Minibinder variants against a probable 5-hydroxyisourate hydrolase

The target was the probable 5-hydroxyisourate hydrolase of Schizosaccharomyces pombe.

Target sequence: MASNPPQPQGPALTAHILNTMSGIPAAGVQVALFKLNESPTPSQQFIATTETNANGRVTSWNVDLSTVESGIYTFRFETGAYFDSLGVTSFYPYVEMAVRINKGQHYHIPLLLAPYGYTTYRGS

Starting binder: SISFLAQVYYDLAQQYFISGNREKGMEYLEKALAGVPPEERKEFFEKFEEVLDRIFKRLPEMQ

Folding the sequences together gives this model.
């Protein structure tokens, strides 16, 4: 009866960006991932980088992220550079999202991106 | 080609429609159109509808 197994596939952290100004996936958006290190002073540790594919999706990273340690992570989407490449003025030079991650779970981050607004939520 | 404010209202209209608030979506779409030269309003509205249709077709994929 079930057509899809409930098994996670690929990296633990995925994303999907839709350009709502055009209704087209946002391809070629550079993305960086950081993890908060709290000791000895709070700092952001660079973890990985990637780029959205032709379908606007993050489906892989430049390192193996099939599992990640629990903690607070920050996604940095280079949305300003993306809109610059389209000749479009945007209010946001980039978009950052801090998320709480538990080891062993999959997290999907949809980003509905417009030049002067965005919406994000936890997907499936 | 459209004014800054018209683009802001356009973005707001889309967000309200996406969230299921048709009344507010229409309100902000009307505000956006008011910032568009009269001779350009038909094309602006048609583009808005085309884009919104595209968004709704892709929302299930965004999951």
């Amino acid at each position: 009866m079930a057509s899809n197994p409930p098994q996670p596939q690929g990296p633990a952290l995925t994303a999907h960006i839709l350009n709502t100004m055009s209704g087209i996936p946002a391809a070629g958006v550079q993305v960086a991932l950081f993890k908060l290190n709290e000791s000895p002073t709070p700092s952001q540790q660079f973890i990985a980088t990637t780029e959205t594919n032709a379908n606007g999706r993050v489906t892989s990273w430049n390192v193996d992220l099939s599992t990640v340690e629990s903690g607070i992570y920050t996604f940095r989407f280079e949305t300003g550079a993306y809109f610059d490449s389209l000749g479009v003025t945007s209010f946001y030079p980039y978009v950052e999202m801090a998320v709480r991650i538990n080891k062993g779970q999959h997290y999907h981050i949809p980003l509905l991106l417009a030049p002067y607004g965005y919406t994000t939520y936890r997907g499936s | 080609s459209i004014s800054f404010l018209a683009q802001v209202y356009y973005d707001l209209a889309q967000q309200y429609f996406i969230s299921g608030n048709r009344e507010k979506g229409m309100e902000y779409l009307e505000k956006a159109l008011a910032g568009v030269p009269p001779e350009e309003r038909k094309e602006f509205f048609e583009k808005f509808e085309e884009v919104l249709d595209r968004i709704f077709k892709r929302l299930p994929e965004m999951q």

All structures and all shifts in binding were predicted by computation, and none was checked by measurement.

1. Per the model, D11->E probably boosted affinity for the target, and this variant became the incumbent. In the binder's first helix, D11 had rested against target A114 and hydrogen-bonded to the backbone of Y116. Glutamate kept these contacts, added packing against target P115 and Y116, and bonded to the backbone of G117. Its extra methylene presumably brought the carboxylate within better reach of that stretch of backbone.

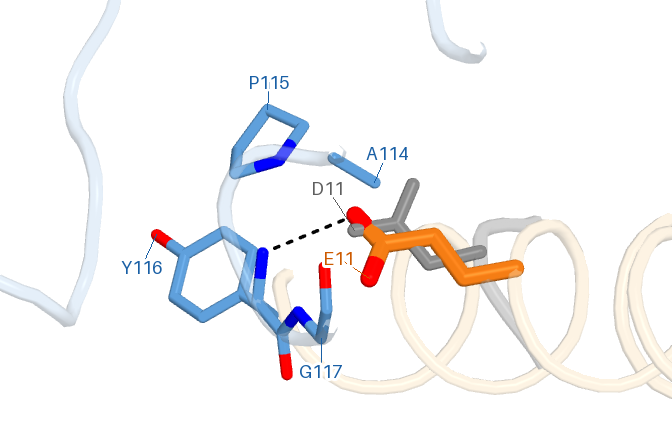
D11->E beside target A114, P115, Y116 and G117, with the old side chain gray, the new one orange and target residues blue. Only one of the repeated predictions is pictured each time, with dashes for its possible hydrogen bonds; the description keeps to bonds found in a majority of the models.

2. One would expect the Q7->L variant to bind more weakly than the incumbent, and it was dropped. Glutamine and leucine both lay against target Y116 from the first helix, so the more hydrophobic residue found no new partner. Packing shifted elsewhere, around target T20 and L112, but the contacts did not clearly explain the loss.

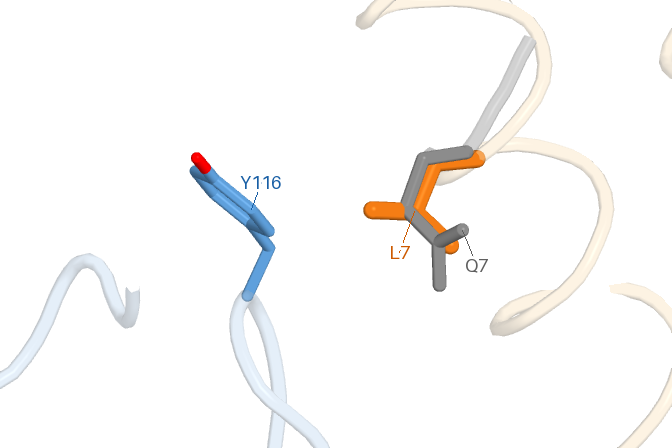
Q7->L beside target Y116.

3. After I55->V, the binder was predicted to bind more loosely, so isoleucine stayed. From the third helix, I55 had touched target L18 and T20, whereas valine reached only T20. Being a carbon smaller, it probably left the hydrophobic surface of L18 less well covered.

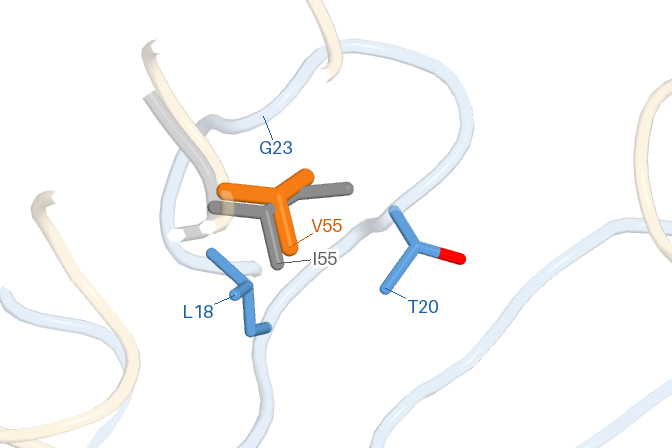
I55->V with target L18, T20 and G23.

4. Predicted binding after R58->W was greatly improved, and the change was carried forward. In the third helix, R58 had lain across target L18 and P25. Tryptophan held both and extended to target H16, while binder M62 regained a contact with target L112 lost in variant 1. The broad, rigid indole probably covered this largely nonpolar patch better than a flexible, charged chain.

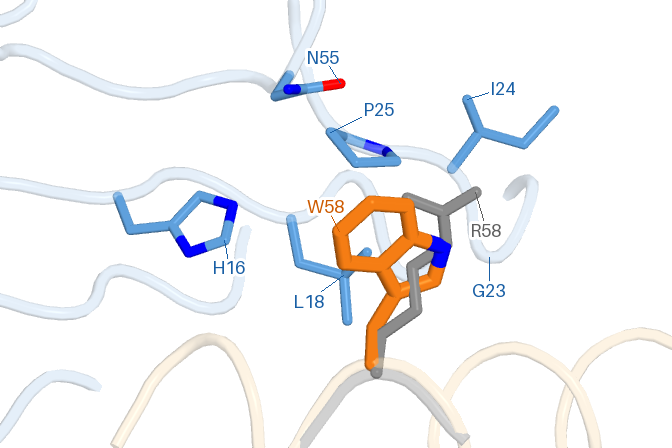
R58->W among target H16, L18, P25 and their neighbors.

5. Per the model, Q15->D probably lowered affinity sharply, and it was not kept. Q15, in the binder's first helix, had hydrogen-bonded to target T119, which the shorter aspartate hardly reached. Binder M62 also lost touch with target L112. The missing bond and a poorly partnered charge at the interface may both have contributed.

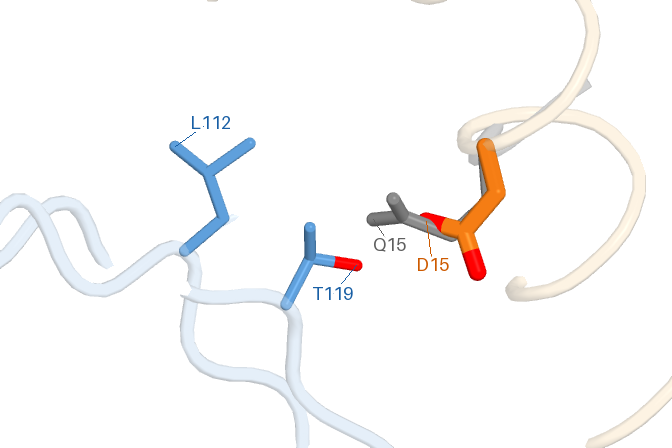
Q15->D near target L112 and T119.

6. The Q63->R variant was expected to bind about as tightly as the incumbent, which stayed in place. The binder's last residue kept its backbone-to-backbone hydrogen bond with target S124 and gained a bond from its backbone to target H108. Neither required the arginine side chain, which may be why the change mattered so little.

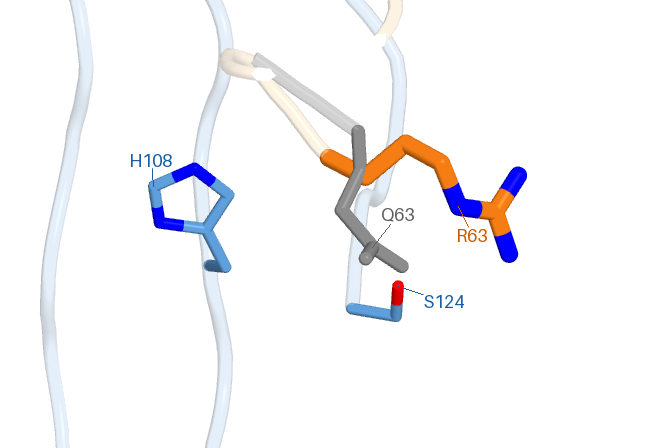
Q63->R near target H108 and S124.

7. After M62->E, the binder was predicted to bind far more loosely, and methionine was retained. At the end of the third helix, M62 had nestled among target H16, I17, L18, P110 and L112. Glutamate hydrogen-bonded to target H16 and H108, formed a salt bridge with R57 and touched Y121, but gave up I17, L18 and L112. Contacts also shifted along the helix, with binder I55 leaving target L18. The new polar bonds apparently could not repay the lost hydrophobic packing and the cost of taking a charge out of water.

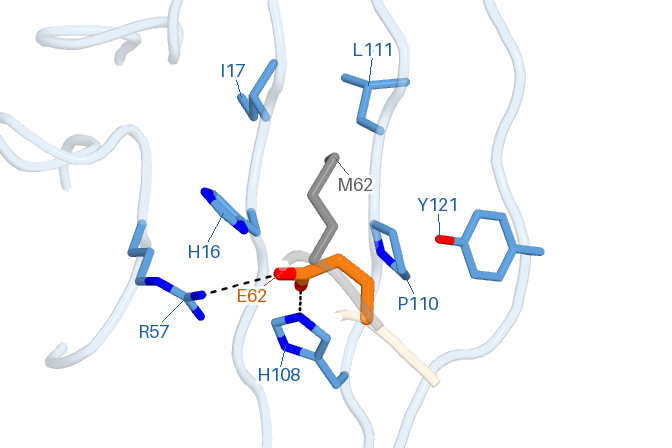
M62->E among target H16, I17, R57, H108, P110 and Y121.

8. Modelled binding after M62->L was reduced, and the incumbent stood. Leucine preserved most of methionine's contacts but missed target I17, and the bond from binder Q15 to target T119 disappeared. The milder loss than with glutamate suggested that the site favored a nonpolar residue, with the longer, unbranched methionine fitting better than leucine.

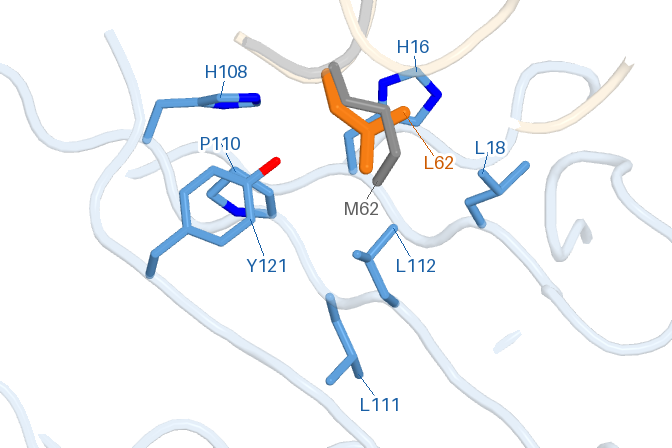
M62->L among target H16, L18, H108, P110 and L112.

9. Per the model, I18->W probably cut affinity severely, and it was discarded. In the binder's first helix, I18 had sat against target L112. With tryptophan, the complex could not be modelled reliably, so no new contacts could be assigned. The ring may simply have been too bulky for the space.

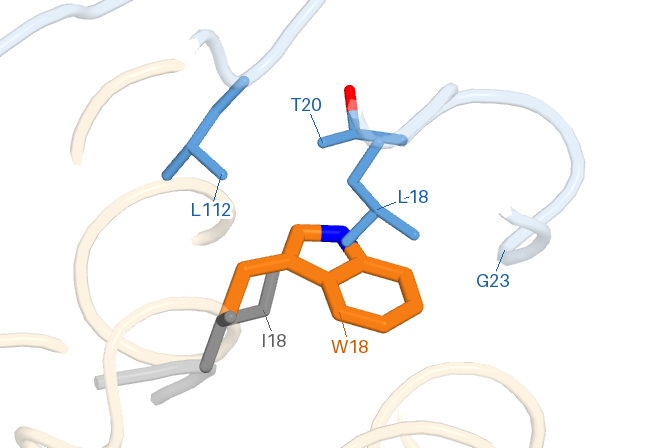
I18->W near target L18, T20, G23 and L112, with the old binder laid onto the new pose.

10. One would expect the R54->L variant to bind much more weakly than the incumbent, so arginine stayed. From the third helix, R54 had hydrogen-bonded to the backbone of target S22 and leaned on G23. A leucine side chain cannot make such a bond, but the variant's placement on the target was too uncertain to confirm this as the cause.

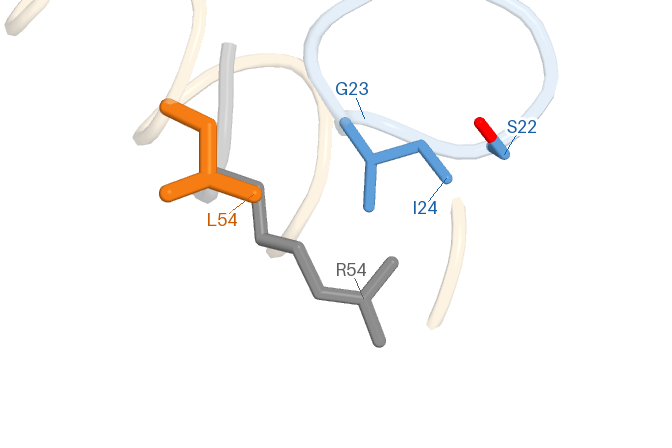
R54->L beside target S22, G23 and I24.

11. After V51->Y, the binder was predicted to hold far more loosely, and the change was rejected. V51, in the third helix, had touched target S22. Tyrosine kept that contact, reached G23 and bonded to the backbone of T20, and other contacts formed nearby. Across the interface, however, binder F4 and Q7 came away from target Y116, and binder E11 from target A114. The large ring seemed to shift the whole binder, gaining local contacts at the expense of distant ones.

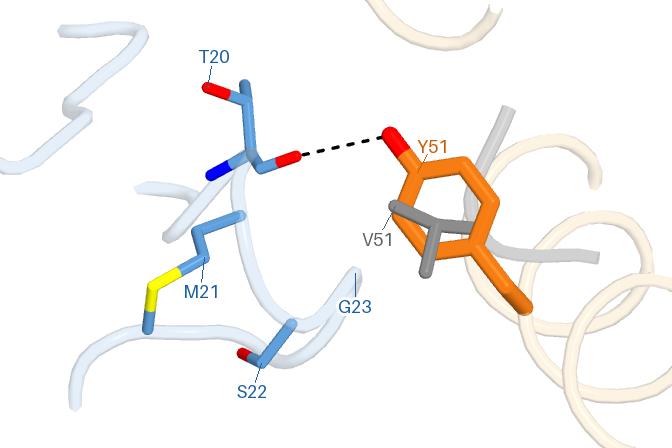
V51->Y beside target T20, M21, S22 and G23.

12. Computed binding after W58->Q was reduced, and tryptophan remained. Like the original arginine, glutamine met target L18 and P25 but not H16. Binder Q15 also lost its bond to target T119. The result supported the inference that this position benefited from a large ring spanning the whole patch.

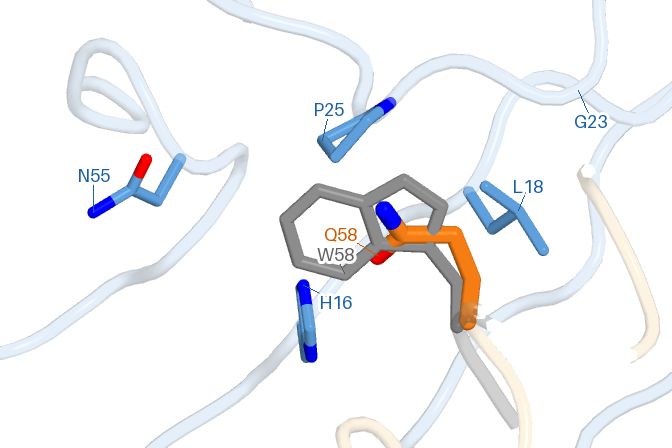
W58->Q among target H16, L18, G23, P25 and N55.

13. Per the model, Q15->V probably lowered affinity, and it was set aside. Valine only grazed target T119 and had no polar group to replace glutamine's hydrogen bond. Both replacements at this position lost that bond, and the heavier penalty for aspartate suggested an added cost from its charge.

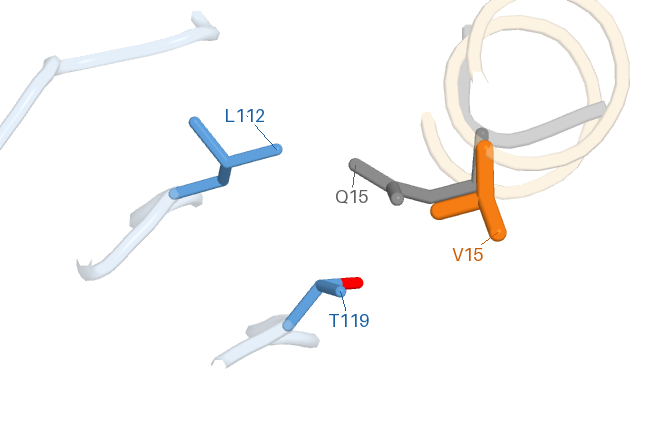
Q15->V near target L112 and T119.

14. The Q63->L variant was expected to bind about as tightly as the incumbent and was not adopted. Leucine kept the backbone pairing with target S124 and added packing against P110 and Y121. These contacts brought no evident benefit, perhaps because a chain end is too mobile to hold them firmly.

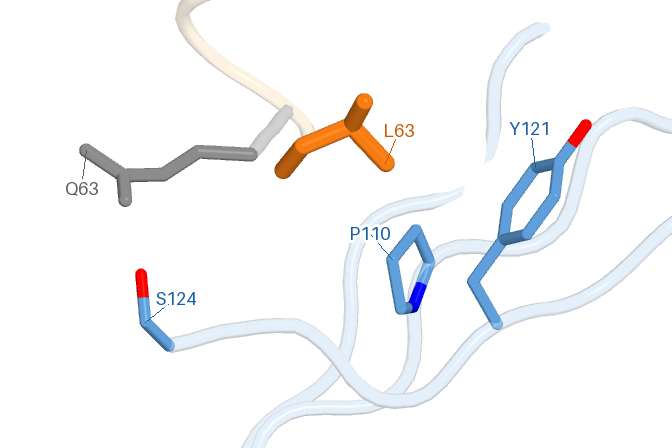
Q63->L near target P110, Y121 and S124.

15. After E11->Q, the binder was predicted to bind more loosely, so glutamate was kept. Glutamine still bonded to the backbone of target G117 and lay against that residue, but lost the bond to Y116 and the packing with A114 and Y116. Binder Q7, Q15 and L59 also lost contacts. Together with variant 1, this suggested that the site favored both glutamate's length and its carboxylate, whose oxygens can each accept hydrogen bonds from backbone NH groups.

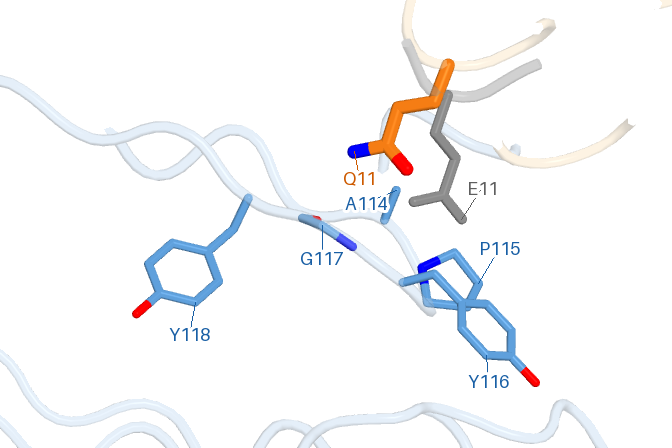
E11->Q beside target A114 through Y118.

16. Predicted binding after Y10->R was slightly improved, and this variant became the incumbent. In the binder's first helix, Y10 had only brushed target M21, and arginine made no lasting contact with the target. The contacts did not explain the small gain.

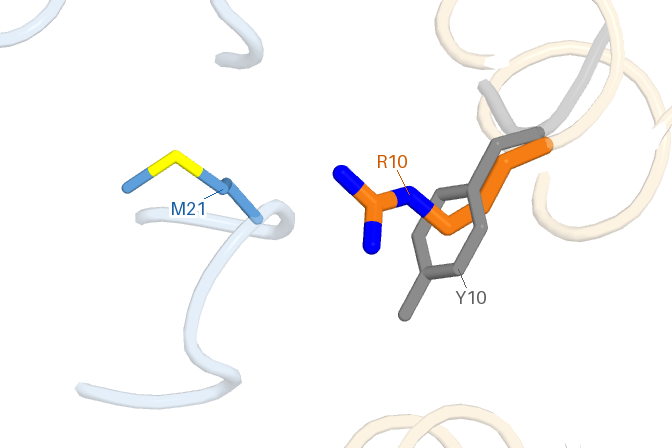
Y10->R near target M21.

The best design overall was Y10->R/D11->E/R58->W. It was predicted to bind far better than the starting binder, and its interface was modelled with confidence.

Final binder: SISFLAQVYRELAQQYFISGNREKGMEYLEKALAGVPPEERKEFFEKFEEVLDRIFKWLPEMQ

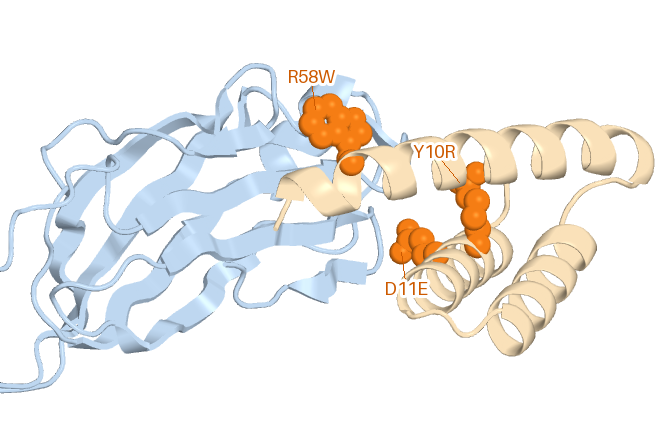
The whole final complex, with the target pale blue, the binder pale orange and the side chains of Y10->R/D11->E/R58->W as orange spheres.

The predictions favored a binder whose third helix covered the target's H16, L18 and P25 patch with well-fitted nonpolar side chains: isoleucine at 55, a broad aromatic at 58 and a flexible methionine at 62, which also reached target I17, P110 and L112. Beside target S22 and G23, they favored a small residue at binder position 51 and a long hydrogen-bond donor at 54.

In the first helix, they favored glutamate at 11 for the backbone of target Y116 and G117, glutamine at 15 for target T119, and a modestly sized hydrophobe at 18 for target L112. Binder F4, Q7 and V8 lay against target Y116, with glutamine preferred to leucine at 7. The changes tried at binder positions 10 and 63 mattered little. The predictions weighed most heavily against large rings at 18 and 51, acidic residues at 15 and 62, and leucine at 54.